The target is a cupin domain-containing protein from the Terrabacteria group.

Target sequence: MAGQQVTSLDAPDQVLDMERGRFDIVHIAGGGVGRATFQPGWKWSEHEKPVVGGGDYCEAPHFLYVATGRLHVVMSDGDEVELKAGDIATIPAGHDGWVVGDEPVTMIDFGGVAKPF

Starting minibinder: SERRLRRKVREFRRKLRRYGRGEPGVPAFELEVDFAHIAKEGEPYMSEREMEELSEEFQRTLREAR

Structure prediction before any mutation:
């Protein structure tokens, strides 16, 4: 494609629903951008793992912008970070995470890939 | 239909290989969404063993990618 490309997460190409959460995907620029919306009480190991499978930890890396809410992340080695609105983060494979507080978390995922750079 | 599902599985495996090679056009979250849809739609066509094998292949690819 030549020139500008425009799409919208409000008209997603793919949607995944889970208990307490939703993920919207658009395809653009030969790749994809996602939006996660997680409600209070959401935890990856309780609500996403049942639909995507796997072991004790999420193995998908992420490259995130947090638009709302607070998300606690624990890595398999015990390291922790708490993300909040305005934060940009890379989260490597091997983590769990959950919404903190009463505000929904919304995040944009720019695409975790095996080799980000 | 089973034919459509099997096409989705083949396409998913192609994406897994691209991801494992480090191609930037296949983000990990897309693979997760694709897998979840296959797991749901595949229930009448895929055995538990087939699903477990696909899940293991998927998770291994994520863990082993550079």
């Amino acid at each position: 494609m030549a020139g500008q490309q425009v799409t919208s997460l409000d008209a997603p190409d793919q949607v995944l629903d889970m208990e307490r959460g939703r993920f919207d995907i658009v395809h653009i620029a030969g790749g994809g951008v996602g939006r996660a919306t997680f409600q209070p009480g959401w935890k990856w190991s309780e609500h996403e793992k049942p639909v995507v499978g796997g072991g004790d930890y999420c193995e998908a890396p992420h490259f995130l912008y947090v638009a709302t809410g607070r998300l606690h992340v624990v890595m398999s080695d015990g390291d922790e970070v708490e993300l909040k609105a305005g934060d940009i983060a890379t989260i490597p494979a091997g983590h769990d995470g959950w919404v903190v507080g009463d505000e929904p978390v919304t995040m944009i995922d720019f695409g975790g890939v095996a080799k980000p750079f | 239909s089973e034919r459509r599902l099997r096409r989705k599985v083949r396409e998913f495996r192609r994406k897994l290989r691209r991801y494992g090679r480090g191609e930037p056009g296949v983000p990990a979250f897309e693979l997760e969404v694709d897998f979840a849809h296959i797991a749901k739609e595949g229930e009448p066509y895929m055995s538990e063993r087939e699903m477990e094998e696909l899940s293991e292949e998927f998770q291994r690819t994520l863990r082993e990618a550079r």

Every structure and every effect on binding described here is computed, and none has been measured in an experiment.

The first variant is H37F. The binder's His37, in helix 2, hydrogen-bonds to the backbone of the target's Val15. In the presence of H37F, predicted binding appears diminished. Phenylalanine has no polar atom on its ring to make that bond, and it finds no lasting contact in exchange, which probably accounts for the loss.

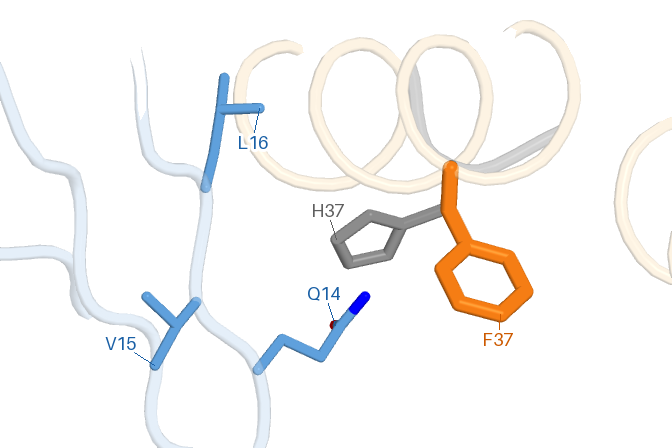
H37F, with the old side chain in gray, the new one in orange and the target's Gln14, Val15 and Leu16 in blue. Each close-up shows one of several predicted models, with close polar atoms joined by dashes; the text follows the consensus of the predictions, so the two can differ.

R66Y changes the binder's last residue, a loop arginine with no persistent target contact at this stage. Following R66Y, the target is expected to be bound about as well as by the parent sequence. The tyrosine rests against the target's Ala114 and Lys115, but contact made from a presumably mobile chain end seems to add little. Arg66 stays.

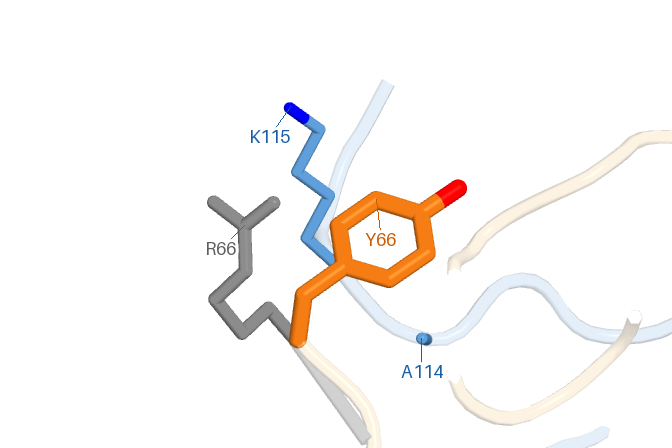
R66Y beside the target's Ala114 and Lys115.

F29Y adds a hydroxyl to Phe29, a helix 2 residue that nestles among the target's Phe23, Ile25, Gly32, Val33, Gly34 and Asp109. In the prediction, F29Y is likely a setback. The tyrosine hydrogen-bonds to the target backbone at Gly32, Asp109 and Gly112, but gives up close packing with Gly32 and Val33. The new bonds may not repay the cost of pulling a hydroxyl out of water and fitting it into a snug site.

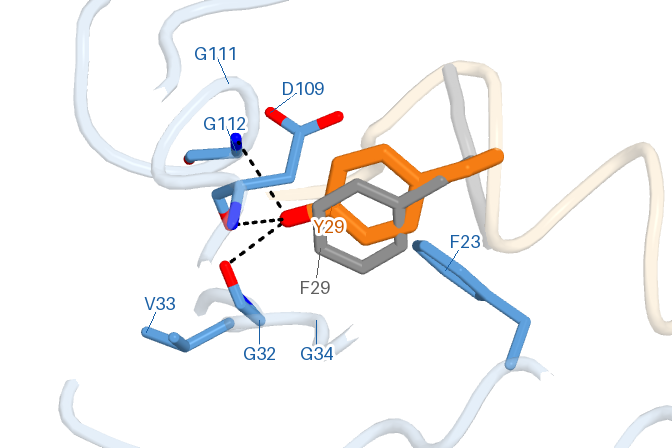
F29Y among target residues including Phe23, Gly32, Val33, Gly34, Asp109 and Gly112.

Y19D edits helix 1, where the binder's Tyr19 only grazes the target's Pro61. For Y19D, predicted binding is far lower, and the model cannot place the binder on the target with any certainty. Losing so faint a contact hardly explains this. The tyrosine may support the binder's own fold, or a negative charge may be unwelcome here.

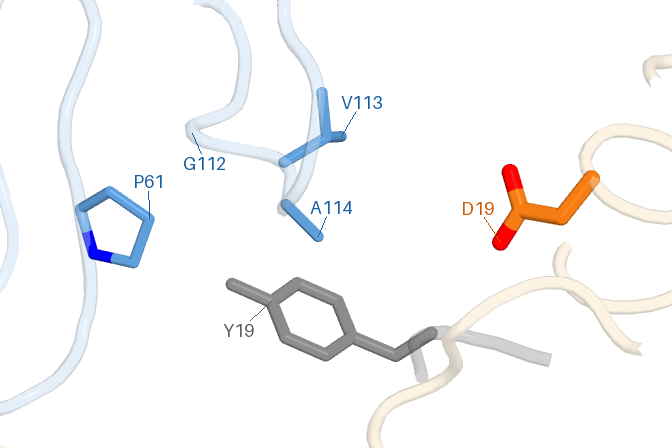
Y19D overlaid on the parent sequence's pose, near the target's Pro61, Gly112, Val113 and Ala114.

Next is E32Q, in helix 2. The binder's Glu32 lies against the target's Val52, with its negative charge close to that of the target's Glu48. The model says E32Q strengthens the interface. Glutamine keeps the Val52 contact, and the likely benefit is that it removes the repulsion while preserving size and polarity. Elsewhere, the binder's Phe29 reaches the target's Gly112, and the binder's Val33 parts from the target's Gln14. This variant becomes the parent sequence.

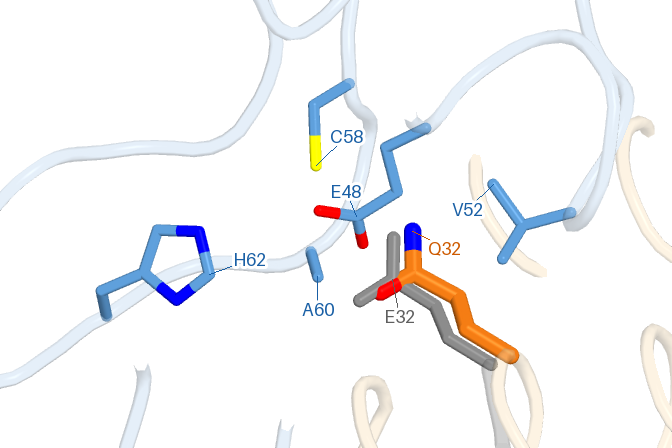
E32Q with the target's Glu48, Val52, Cys58, Ala60 and His62.

A28M lengthens the binder's Ala28, a helix 2 residue touching the target's Ala60. The modelled grip of this variant neither tightens nor loosens appreciably. Methionine meets the same alanine and no new partner, while the binder's Phe29 and Arg63 lose touch with the target's Gly34 and Glu59, respectively. A flexible chain can apparently be accommodated, to no advantage, and Ala28 is kept.

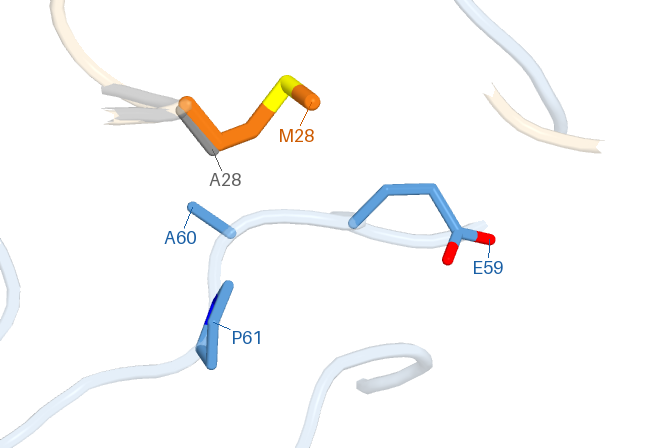
A28M next to the target's Glu59, Ala60 and Pro61.

A28F puts an aromatic ring in place of that same alanine facing the target's Ala60. With A28F present, predicted binding appears greatly diminished. The ring touches the target's Glu59 as well as Ala60, and contacts shift along the helix: the binder's Val33 and Phe35 pick up the target's Gln14 and Gly53, while its Ala36 leaves the target's Leu16. Unlike methionine, a rigid ring may be unable to bend aside and may push the helix out of its preferred seat.

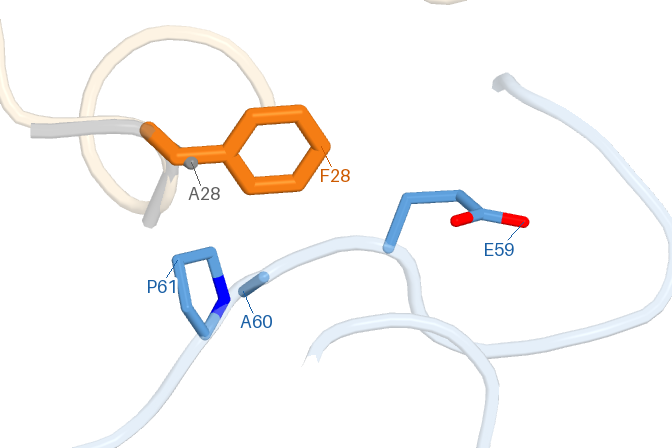
A28F next to the target's Glu59, Ala60 and Pro61.

A36L enlarges another helix 2 alanine, which sits against the target's Leu16 and Val51. Following A36L, the target is predicted to be bound less well than by the parent sequence. Leucine keeps both partners and adds the target's Glu48 and Val52. However, the binder's Phe29 loses the target's Phe23 and Gly112, and its Gln32 trades the Val52 contact for a hydrogen bond to Glu48. Despite some gains nearby, the extra bulk seems to unsettle packing that was already favorable.

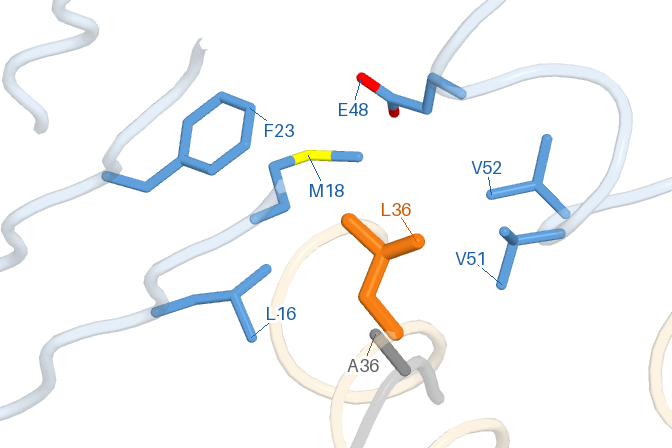
A36L among target residues including Leu16, Glu48, Val51 and Val52.

S55Q moves to helix 3, where the binder's Ser55 just brushes the target's Gly54. By the computation, S55Q is likely an improvement. Glutamine lies along the target's Gly53 and hydrogen-bonds to its backbone. The binder's Phe35 also gains Gly53, and its Ala36 shifts from the target's Val51 to Val52. Glycines leave their backbone exposed, so a polar side chain with more reach than serine plausibly suits this loop. The parent sequence now carries E32Q+S55Q.

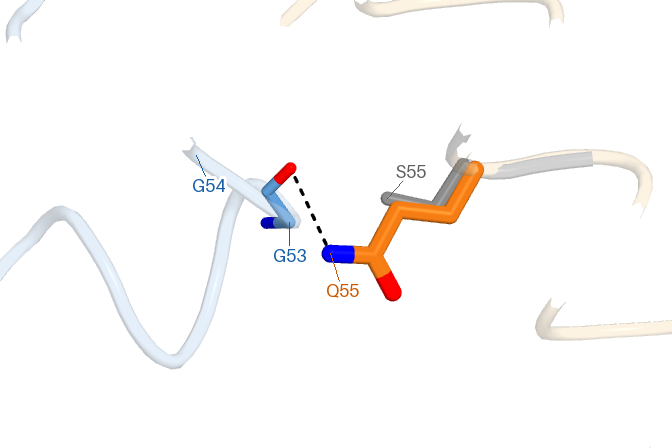
S55Q beside the target's Gly53 and Gly54.

R66H returns to the binder's tail. In the current parent sequence, Arg66 forms a salt bridge with the target's Glu59 and touches its Ala93. For R66H, computed binding is lower. Histidine, shorter and mostly uncharged, holds on to Ala93 alone. The likely cost is giving up the salt bridge with nothing to replace it.

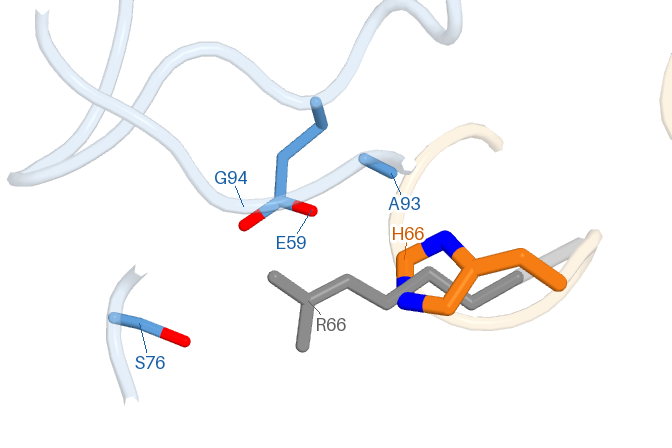
R66H near the target's Glu59, Ser76, Ala93 and Gly94.

Q32L swaps the binder's Gln32, which leans on the target's Val52, for a purely hydrophobic residue. The model says Q32L greatly weakens the interface. Leucine keeps Val52 and adds the target's Ala60, but the target's Gly53 loses its contact with the binder's Phe35 and its hydrogen bonds to the binder's Gln55 and Gln59. Removing the original charge is evidently not sufficient. A branched, oily side chain may sit poorly beside the target's Glu48 and disturb the hold on the glycine loop.

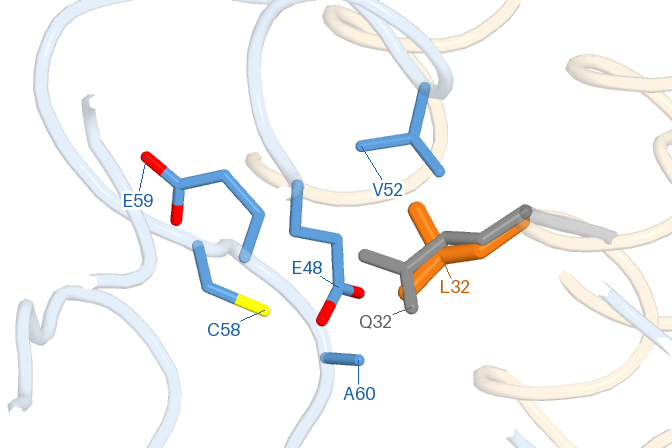
Q32L with the target's Glu48, Val52, Cys58, Glu59 and Ala60.

R66N offers a small amide in place of the arginine that pairs with the target's Glu59 and touches Ala93. The predicted grip of this variant stays about the same. Asparagine also forfeits the salt bridge, but it contacts the target's Pro61 along with Ala93, which may compensate in a way histidine did not. The bridge therefore looks dispensable. With no gain, the parent sequence retains Arg66.

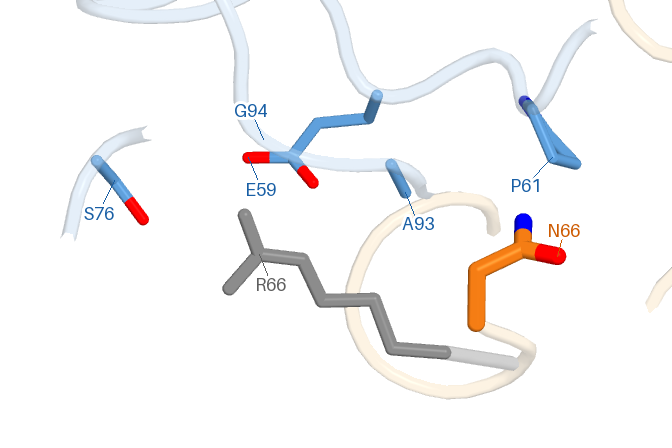
R66N near the target's Glu59, Pro61, Ser76, Ala93 and Gly94.

Q55L replaces the binder's Gln55, which both lies against the target's Gly53 and hydrogen-bonds to its backbone. In the presence of Q55L, modelled binding appears diminished. Leucine still touches Gly53 but cannot make the bond, and the binder's Phe35 contact and Gln59 hydrogen bond with that glycine disappear too. This suggests that glutamine's advantage over serine depends on its amide as well as its length.

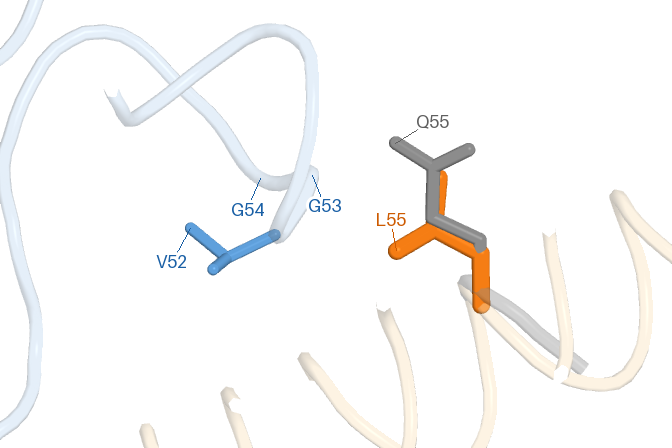
Q55L beside the target's Val52, Gly53 and Gly54.

E30D shortens the binder's Glu30, in helix 2, which hydrogen-bonds to the target's His27. Following E30D, the target is expected to be bound less well than by the parent sequence. The bond survives, yet the binder's Phe29 loses the target's Gly34 and its Ala36 loses the target's Leu16, while its Val33 regains the target's Gln14. The helix may have to shift for the shorter acid to reach, and aspartate is also less suited to helices than glutamate.

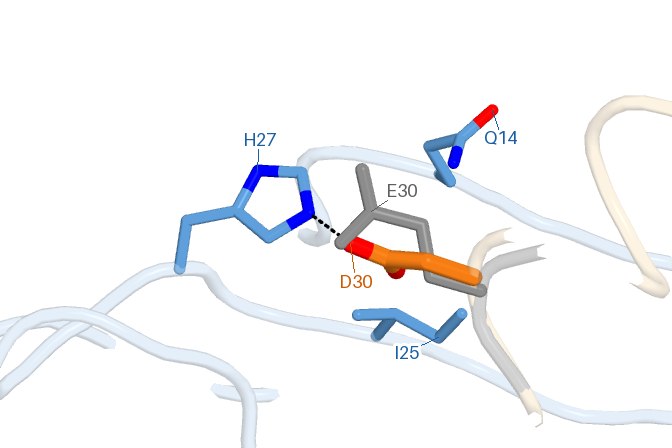
E30D with the target's Gln14, Ile25 and His27.

F29I removes the ring from the binder's Phe29, which now spans the target's Phe23, Ile25, Gly32, Val33, Gly34, Asp109 and Gly112. The prediction makes F29I likely a major setback. Isoleucine reaches only Phe23 and Ile25, and farther away the binder's Phe35 and Gln55 lose their contact and hydrogen bond, respectively, with the target's Gly53. Hydrophobicity alone seems insufficient, probably because a short, branched chain cannot cover the glycine-rich surface as a flat ring does.

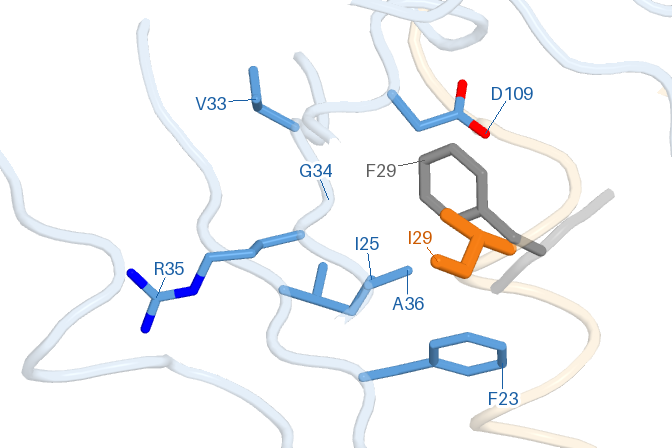
F29I among target residues including Phe23, Ile25, Val33, Gly34 and Asp109.

H37N gives a smaller polar side chain to the binder's His37, the partner of the target's Val15 backbone. For H37N, predicted binding is lower. Asparagine preserves that hydrogen bond, but the binder's Phe29 slips from the target's Gly32, and Gly53 loses its Phe35 contact and Gln55 bond, with new contacts appearing along helix 2. Taken with H37F, this suggests that histidine supplies both the bond and the right geometry for making it.

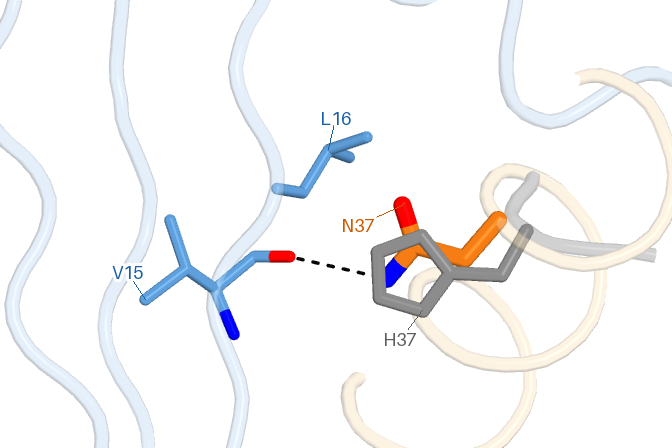
H37N beside the target's Val15 and Leu16.

L62M alters helix 3, where the binder's Leu62 rests on the target's Glu59. The model says L62M leaves the interface essentially intact. Methionine makes the same contact, and the binder's Gln59 gains a hydrogen bond to the backbone of the target's Gly54 without a clear overall benefit. The two similarly sized nonpolar residues seem interchangeable here, and Leu62 stays.

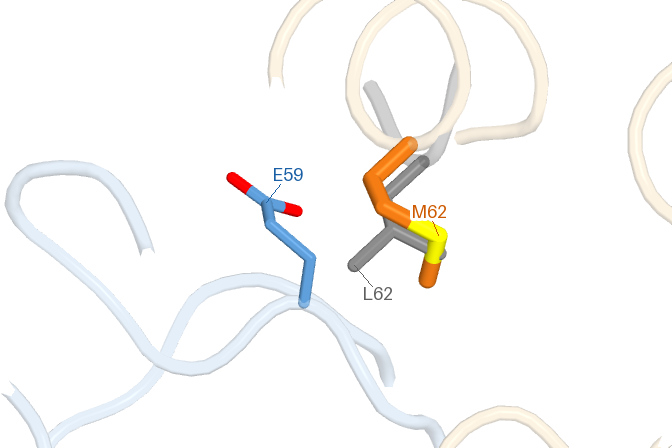
L62M against the target's Glu59.

The best design overall is E32Q+S55Q, with a confidently modelled interface and far better predicted binding than the starting minibinder.

Final sequence: SERRLRRKVREFRRKLRRYGRGEPGVPAFELQVDFAHIAKEGEPYMSEREMEELQEEFQRTLREAR

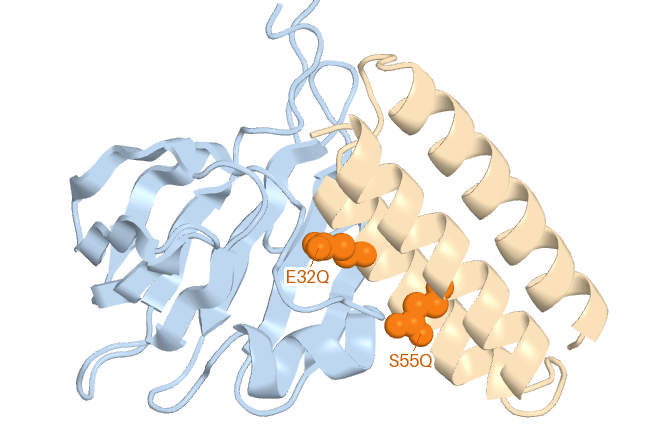
The final complex, with the target in pale blue, the binder in pale orange and the changed side chains, Gln32 and Gln55, as orange spheres.

For this target, the predictions favor a closely fitted helix 2 anchored by phenylalanine at binder position 29, over the strand surface around the target's Phe23, Ile25 and Gly32 to Gly34. Neither tyrosine nor isoleucine matches it. Binder position 32 does best with a neutral, polar glutamine near the target's Glu48, avoiding both a like charge and leucine. Glu30 and His37 on the binder provide hydrogen bonds to the target's His27 and Val15 backbone, and shorter substitutes fare worse even when those bonds remain.

On helix 3, the predictions favor a long polar side chain at position 55, where glutamine joins the binder's Gln59 in bonding to the target's Gly53 backbone. Binder positions 62 and 66 are more forgiving, though histidine at 66 is disfavored. The binder's Tyr19 is worth keeping despite its slight contact.

Finally, the predictions argue against adding bulk just to touch more of the target. Alanine suffices at binder positions 28 and 36, where phenylalanine and leucine, respectively, make new contacts yet lower predicted binding.